Shaping a minibinder for deoxyguanosine kinase

W172, a tryptophan with a broad ring and an NH that can donate a hydrogen bond, is the most distinctive residue of this site on deoxyguanosine kinase. Around it lies a helical, largely nonpolar surface edged by charges such as R105 and R183. All structures and binding outcomes here are computed, not measured.

Target sequence: MAAGRVFLRRIRAPFCYMAQSPLEGAPSSRGLHAGCGPRRLSIEGNIAVGKSSFVKLLTKTYPEWHIATEPVATWQNIQALGTQKDSATQSIGNLLDMMYREPTRWSYTFQTVSFMSRLKIQLEPFPENLLQAKKPVQIFERSVYSDRYIFAKNLFENGSLSDIEWHIYQDWHSFLLQEFASRLKLHGFIYLQATPQVCLKRLYLRAREEEKGIELAYLEQLHGQHEAWFIHKTTKPHFEALQNIPVLVLDVNDDFSEEVTKQEELMRKVKTFVKNL

Starting binder, 72 residues: MTKEQPKEDLVIMFIMISEFTDEEKEVLLKYQEIVAEEADDEELKEFYFKLINEFKAGNKELIQEIIDEANQ

Here is the predicted structure of the unmutated complex.
């Protein structure tokens, strides 16, 4: 059986059995959010959809909101063991570049690292000064859920992940999200929607070296994954935590970075969306 | 795929695990032990437990060995 570990885990569901009572909470610092914790949102969208420009606009417009950006720098330089840089120690480098150059070799490793680095960010305690805000808001750049149900799923479907890699990835992802469920709550998604053609044009304009080989077909695949999840609702994530999370869809096909009227419209929609969470 | 490919991937995973708090590491290592116990490949299983034990002991020697091999 190619998925023997997956089969055994389904039988033993150790996260669900080993979970403490939902009523056993962390100490009093966790209790500060009883009935009034921060609203947590994720900004989602295709590669080069304009997420960085949108995040800059949010930061300028709502400086009281905490925005946790994607840890791309970590993916471009994996330097974990603390050895001094010697000529003999160039072992771990630009994982993002490695994934795009050799996707069948590096997609599992990249998806695992990207998921774990994002998980670490989402598990960090909410900043204390922001807990005292009247309506604290935290925004993540993509989510541990889109890591699996958009990007990793697409890599499996396009052949970059083997069956075994996909099963192990899903097992790992499910285990950790169940173990940390109470700390990973999301209240809303903001989906930045644009056509793959617009994303491709924007991709070439930003000119990341690692992404120069990305073709329209890959952007079309990722677009289809986003549309299936946020628009058509045909993606069926297995997490109860994702049920009934509202989605704000923002059309960003037209460039908004220098259009004040468009910027104001987008920010107004976001504020109304967050207010109603 | 060579034998070093799964080992290199595991090393990178443990590098990422090292970024978490001690409480979170216990959760992450619990899963790694479960996976290692259920591995069908005896060579991979032995290596996996060796890596887990070295990581728990704070010993980076095995991890560095694998990085060095991957660079050959």
């Amino acid at each position: 059986m190619a998925a023997g570990r997956v089969f055994l885990r389904r039988i033993r569901a150790p996260f669900c059995y080993m979970a403490q009572s939902p009523l056993e909470g962390a100490p009093s610092s966790r209790g500060l959010h009883a009935g009034c914790g921060p609203r947590r949102l994720s900004i989602e969208g295709n590669i080069a959809v304009g997420k960085s420009s949108f995040v800059k606009l949010l930061t300028k417009t709502y400086p009281e909101w905490h925005i946790a950006t994607e840890p791309v720098a970590t993916w471009q330089n994996i330097q974990a063991l603390g050895t001094q840089k010697d000529s003999a120690t160039q072992s771990i480098g630009n994982l993002l570049d490695m994934m795009y150059r050799e996707p069948t070799r590096w997609s599992y490793t990249f998806q695992t690292v990207s998921f774990m680095s994002r998980l670490k960010i989402q598990l960090e305690p909410f900043p204390e000064n922001l807990l005292q805000a009247k309506k604290p808001v935290q925004i993540f750049e993509r989510s541990v859920y889109s890591d699996r149900y958009i990007f990793a799923k697409n890599l499996f479907e396009n052949g970059s992940l083997s069956d075994i890699e996909w099963h192990i990835y899903q097992d790992w992802h499910s285990f950790l999200l169940q173990e940390f469920a109470s700390r990973l709550k999301l209240h809303g998604f903001i989906y930045l929607q644009a056509t793959p053609q617009v994303c491709l044009k924007r991709l070439y304009l930003r000119a990341r070296e690692e992404e120069k080989g990305i073709e329209l077909a890959y952007l079309e695949q990722l677009h289809g994954q986003h549309e299936a999840w946020f628009i058509h609702k045909t993606t069926k994530p297995h997490f109860e935590a994702l049920q009934n999370i509202p989605v704000l869809v923002l059309d960003v096909n037209d460039d908004f970075s220098e259009e004040v009227t468009k910027q104001e419209e987008l920010m107004r929609k976001v504020k109304t969306f967050v207010k109603n969470l | 795929m060579t034998k070093e490919q799964p080992k290199e991937d595991l090393v990178i995973m443990f590098i990422m695990i090292s970024e978490f708090t001690d409480e979170e590491k216990e959760v992450l290592l619990k899963y790694q032990e479960i996976v290692a116990e259920e591995a069908d490949d005896e060579e991979l299983k032995e290596f996996y437990f060796k890596l887990i034990n070295e990581f728990k002991a704070g010993n980076k020697e095995l991890i560095q060995e694998i990085i060095d091999e991957a660079n050959q």

Names such as W172 always denote target residues, while binder residues go by position. Each variant is built from and compared with the working design, the best so far.

Q: The first variant changes E to Q at position 24 and Y to F at position 31. The glutamate pairs with R183, and the tyrosine hydrogen-bonds to D171 beside W172 and F175. Is the target predicted to be bound more firmly?

A: No, far less firmly. No reliable placement emerges, so the contacts offer no explanation, and neither change can be singled out. The starting design stays.

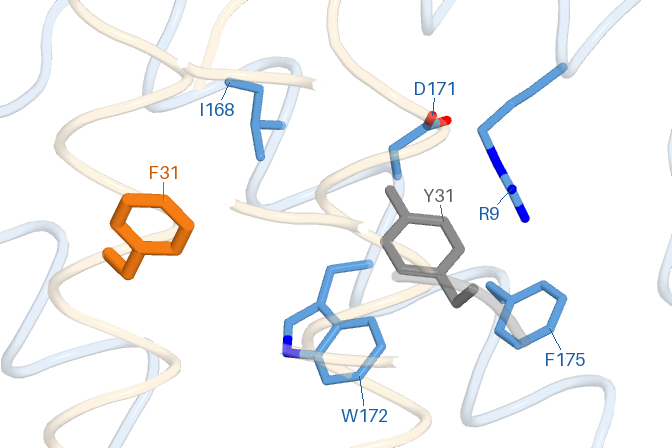
Y to F at position 31, overlaid on the earlier pose near D171, W172 and F175, with the old side chain gray, the new orange and target residues blue. Each close-up shows one of several predicted models, with close polar atoms joined by dashes; some don't hold up in repeat predictions, and the text doesn't count them.

Q: Suppose we change I to V at position 15, V to Y at 27 and Y to I at 31. The old residues touch A80, L81 and I92; F175, E179 and F180; and D171, W172 and F175, respectively. Does the modelled hold differ?

A: Yes, it weakens greatly, leaving no dependable pose. Crowding at 27 or losing the ring at 31 could be responsible.

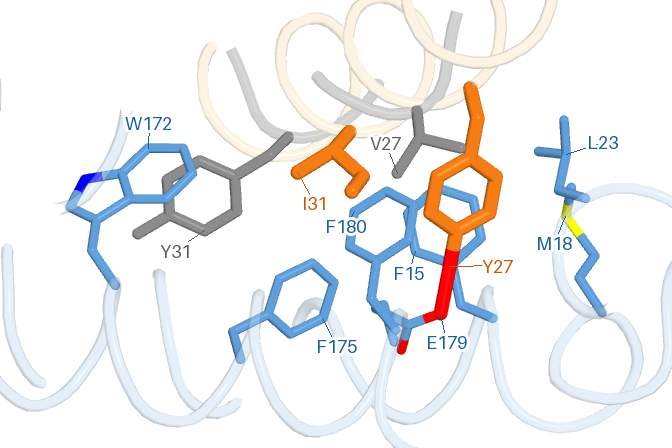
Y to I at position 31 and V to Y at 27, near W172, F175, E179 and F180.

Q: Now take Q to E at position 5, which rests against R105, with Y to F at 31, the partner of D171. Is predicted binding worse?

A: No, better, and this becomes the working design. The phenylalanine still lies against D171, W172 and F175, suggesting that the ring matters more than the hydroxyl. The binder shifts, leaving the glutamate grazing R5 and adding contacts with F7 and R12. The changes share the credit.

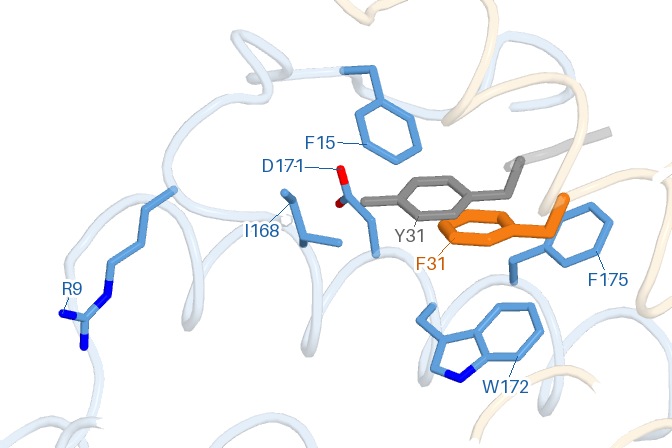
Y to F at position 31, near D171, W172 and F175.

Q: Would E to Q at position 5, which grazes R5, and L to I at 28, which touches W172 and L176, give firmer predicted binding?

A: No, much weaker. The glutamine returns to R105, the isoleucine misses L176, and contacts with F7 and I92 disappear. Branching near the backbone may suit position 28 poorly, though the reversal at 5 could also matter.

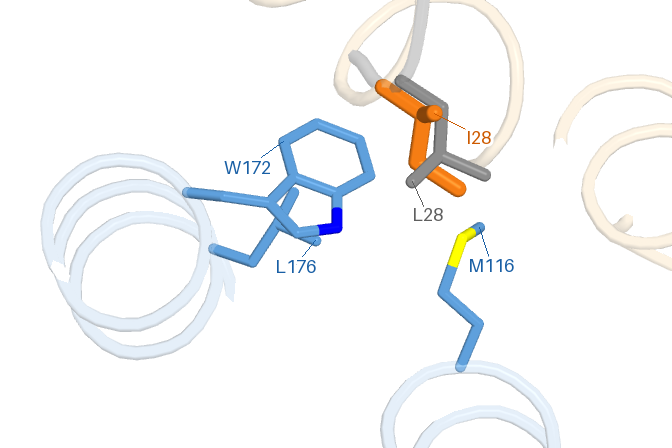
L to I at position 28, near M116, W172 and L176.

Q: Positions 5 and 39 only brush R5 and I11. With E to N at 5 and A to V at 39, does the computed hold change?

A: Not really, so the working design stands. The asparagine makes a backbone hydrogen bond to R105, and the valine finds no lasting partner. Contacts gained and lost elsewhere may cancel.

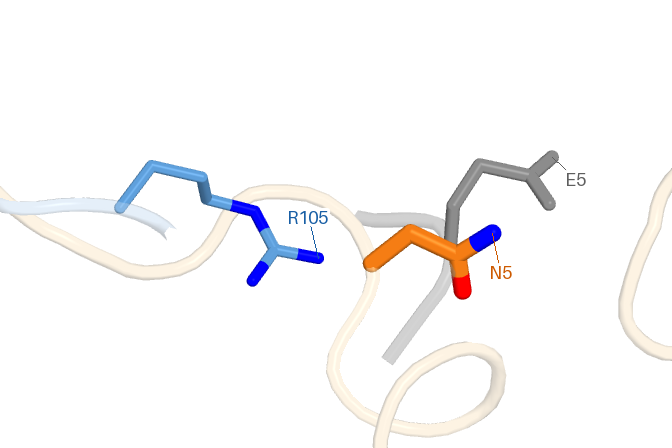
E to N at position 5 near R105, with the old binder overlaid on the new pose.

Q: Consider D to Y at position 9 and I to Y at 67. The aspartate pairs with R105 and hydrogen-bonds to T109, while the isoleucine meets A80, Q90 and I92. Is binding expected to suffer?

A: Yes, severely, and no convincing complex forms. Losing the aspartate's polar links is a plausible cause, as is excess bulk at either position.

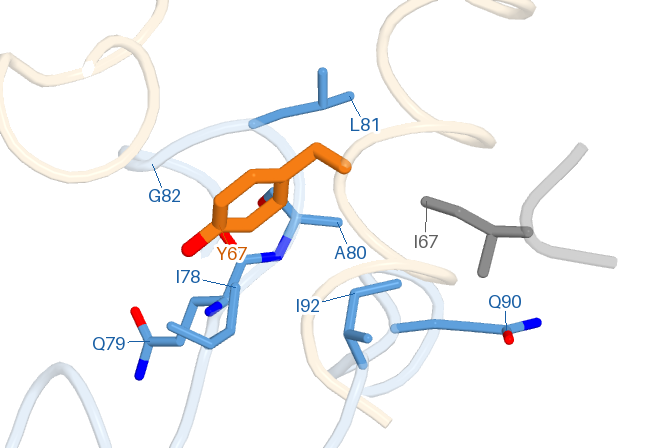
I to Y at position 67, overlaid on the earlier pose near A80, Q90 and I92.

Q: Next come E to S at position 4, E to D at 38 and L to F at 44. The old residues make backbone bonds with G4 and R5, touch A13, and touch F7, respectively. Is the predicted grip firmer?

A: No, about as firm, so none is kept. The serine hydrogen-bonds to R105, the aspartate skims nearby arginines, and the phenylalanine stays with F7. A lost salt bridge from position 40 to R12 may offset any gain.

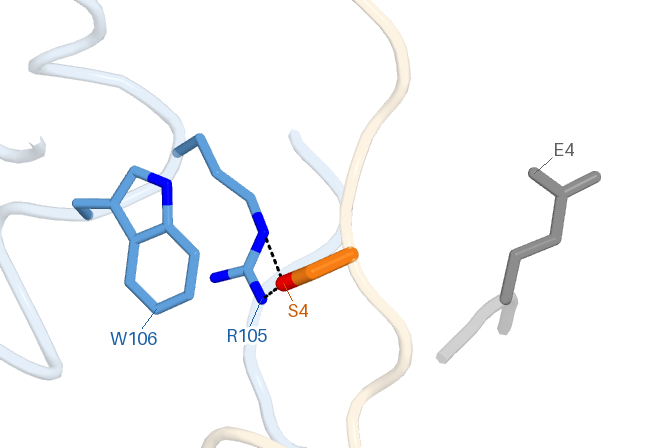
E to S at position 4 near R105 and W106, with the old binder overlaid on the new pose.

Q: Position 1 touches R9, and position 67 meets A80, Q90 and I92. Do M to R at 1 and I to A at 67 alter the modelled hold?

A: Yes, it loosens. The arginine pairs with E165 but sits near the like-charged R105, and the alanine scarcely reaches I92. Repulsion and lost packing may both contribute.

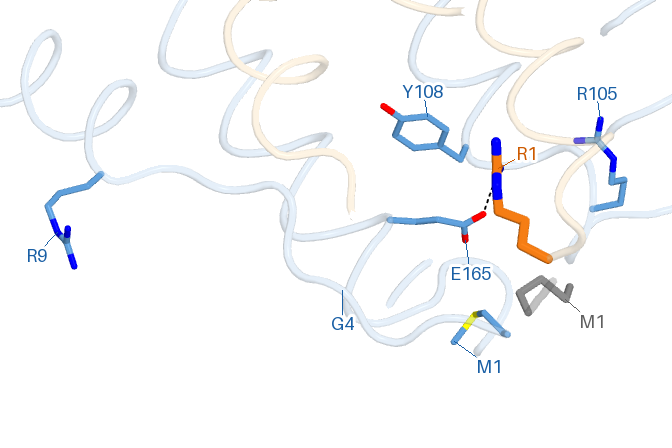
M to R at position 1, near R105, Y108 and E165.

Q: What of V to F at position 27, set among F175, E179 and F180, with Q to M at 32, just reaching W172? Is predicted binding worse?

A: Yes, far worse, with no trustworthy pose. Both aromatic replacements at 27 accompany large losses, suggesting limited room, although neither comes alone.

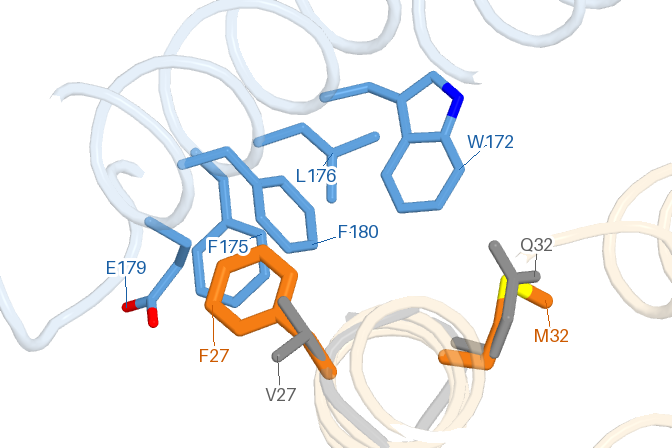
V to F at position 27 and Q to M at 32, overlaid on the earlier pose near W172, F175 and F180.

Q: Try Q to N at position 32, at the edge of W172, and I to L at 67, against A80, Q90 and I92. Is binding computed to be firmer?

A: No, much the same, and the working design stays. The asparagine settles against W172, while the leucine retains A80 and I92. A similarly sized nonpolar side chain apparently suffices at 67.

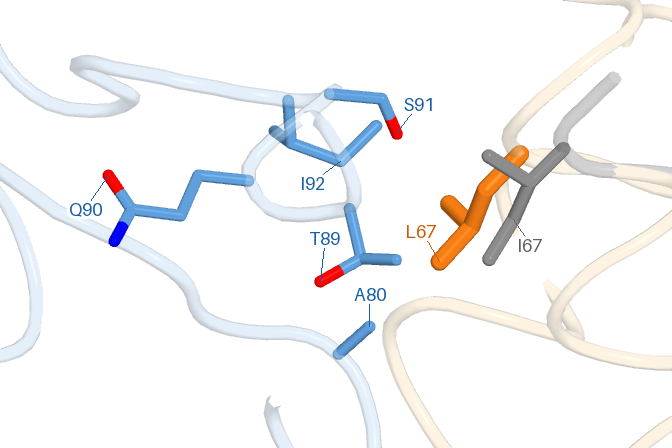
I to L at position 67, near A80, Q90 and I92.

Q: If we change S to N at position 18, which brushes L81, and E to D at 38, which touches A13, does the predicted hold differ?

A: Yes, it drops sharply, and no credible placement remains. Aspartate at 38 was tolerated earlier, so suspicion falls on position 18, though its faint contact explains little.

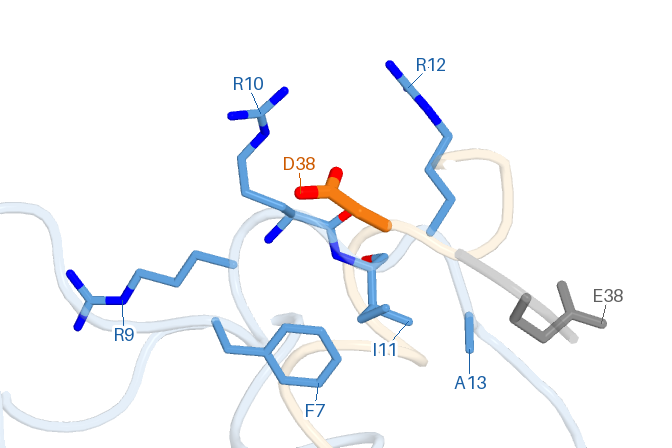
E to D at position 38, overlaid on the earlier pose near R10, R12 and A13.

Q: Position 4 makes backbone bonds with G4 and R5, and position 67 meets A80, Q90 and I92. Do E to Y at 4 and I to T at 67 worsen modelled binding?

A: Yes, greatly. The tyrosine touches M1 and R105, but the threonine loses steady contact, and position 12 leaves I92. Threonine may be too small and polar for that patch.

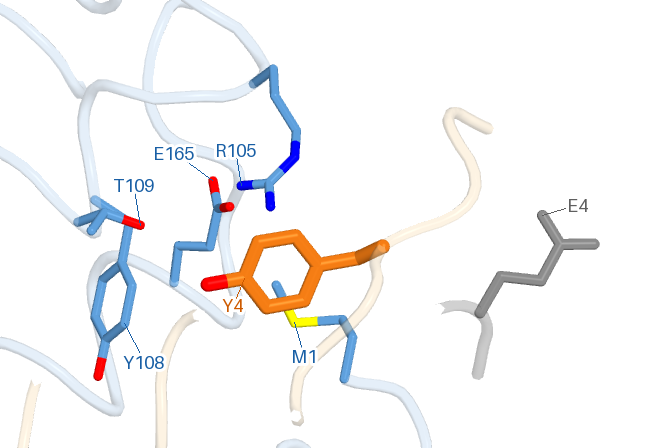
E to Y at position 4 near M1 and R105, with the old binder overlaid on the new pose.

Q: Take E to F at position 5, E to L at 8 and M to N at 13. The glutamates graze R5 and R105, respectively, and the methionine lies against T112, M116 and W172. Is predicted binding firmer?

A: Yes, and this becomes the working design. The binder shifts, and position 16 gains T74. Yet the phenylalanine has no stable partner, the leucine only skims I92 and W106, and the asparagine brushes T112 and M116. These contacts do not explain the gain.

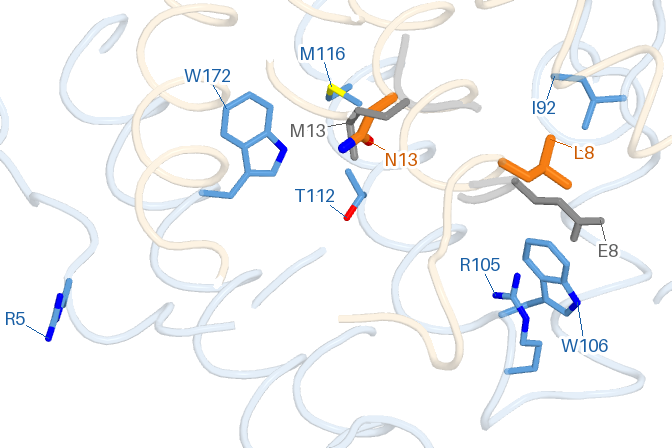
M to N at position 13 and E to L at 8, near I92, W106, T112 and M116.

Q: With L to A at position 8, which skims I92 and W106, and E to R at 19, which rests against K120, does the computed hold change?

A: Yes, it weakens. The alanine loses contact, and the arginine hydrogen-bonds to the backbone of Q79. A positive side chain probably makes a poor neighbor for K120, though the shortening at 8 may also count.

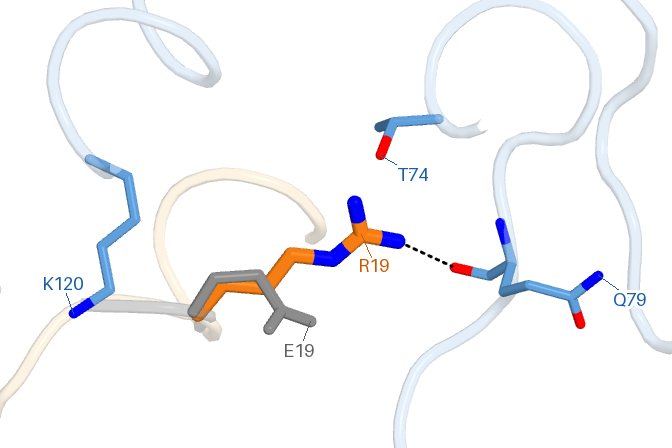
E to R at position 19, near T74, Q79 and K120.

Q: Here are S to Y at position 18, E to K at 23 and E to I at 24. Position 18 touches L81, 23 has no regular partner, and 24 pairs with R183 beside L123 and F180. Is predicted binding worse?

A: Yes, much worse. The binder sits differently, and none of the new residues makes lasting contact. Bulk at 18 or replacing both acids near R183 may be the cause.

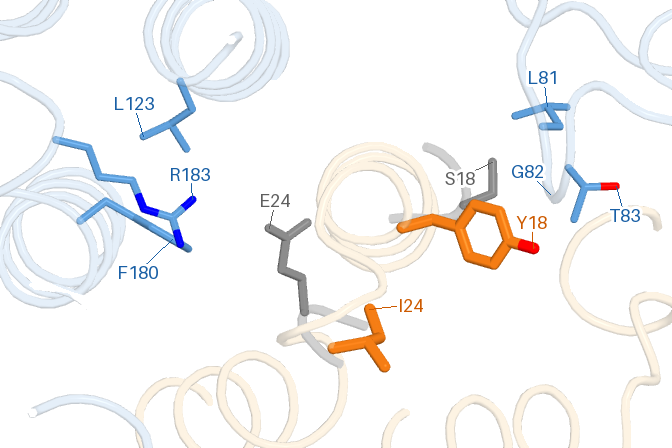
E to I at position 24 and S to Y at 18, near L81, L123, F180 and R183.

Q: Consider E to Q at position 24, the partner of R183, and L to N at 28, against W172 and L176. Is the target expected to be held more firmly?

A: Yes, and both changes are carried forward. The asparagine hydrogen-bonds to W172 while still touching L176. The glutamine keeps L123 and F180, the glutamate at 23 takes over R183, and position 13 hydrogen-bonds to T112. These polar links plausibly help together. The first variant's changes now both sit in the working design, showing how much context matters.

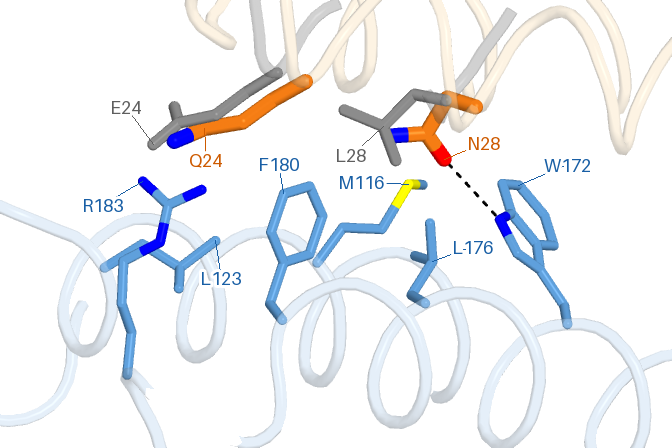
E to Q at position 24 and L to N at 28, near L123, W172, L176, F180 and R183.

Q: Position 12 lies against I92 and T109, and position 19 against K120. Do I to A at 12 and E to S at 19 alter the modelled hold?

A: Yes, it loosens. The alanine only grazes I92, T109 and V113, while the serine still touches K120. Thinner packing and the lost negative charge are both plausible reasons.

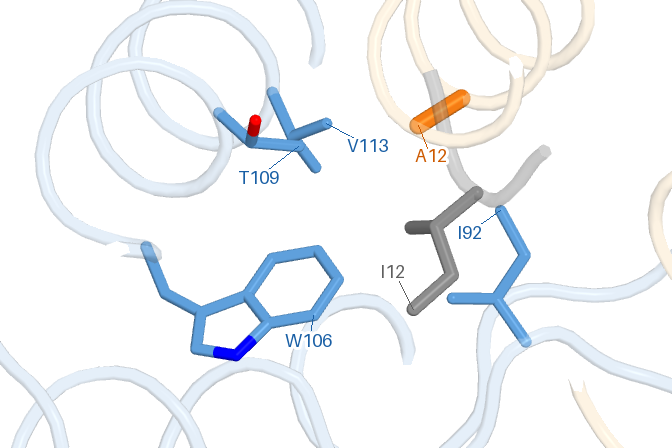
I to A at position 12, near I92, T109 and V113.

The best design is therefore the one that introduced N at position 28, predicted to bind far better than the start. It carries F at 5, L at 8, N at 13, Q at 24, N at 28 and F at 31.

Final sequence: MTKEFPKLDLVINFIMISEFTDEQKEVNLKFQEIVAEEADDEELKEFYFKLINEFKAGNKELIQEIIDEANQ

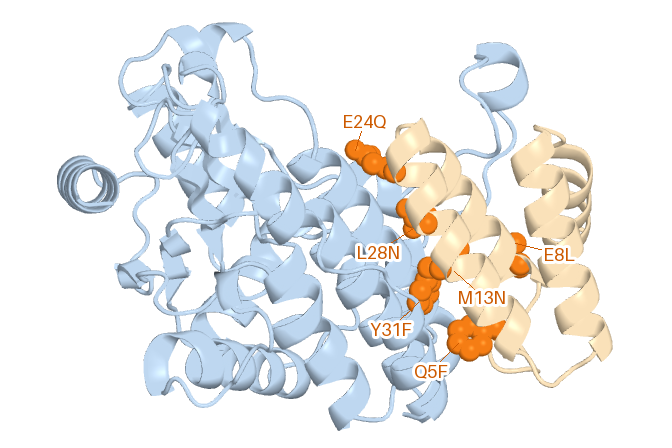
The final complex, with the target pale blue, the binder pale orange and side chains that differ from the start as orange spheres.

The predictions favor a nonpolar core: isoleucine at 12 against I92, compact valine at 27 beside F175 and F180, an aromatic ring at 31 against W172, and isoleucine or leucine at 67. Methionine at 16 and phenylalanine at 20 cover M116 but were never varied. In the final model, phenylalanine at 5 also reaches Y108 and I168.

The favored polar partners are aspartate at 9 for R105, glutamates at 19 and 23 for K120 and R183, asparagines at 13 and 28 for T112 and W172, and glutamine at 24 alongside L123 and F180. The predictions argue against large rings at 9, 27 and 67, enlarging 18, shrinking 12 or 67, and placing positive charges near R105 or K120. Because every variant combines changes, each of these preferences remains an inference.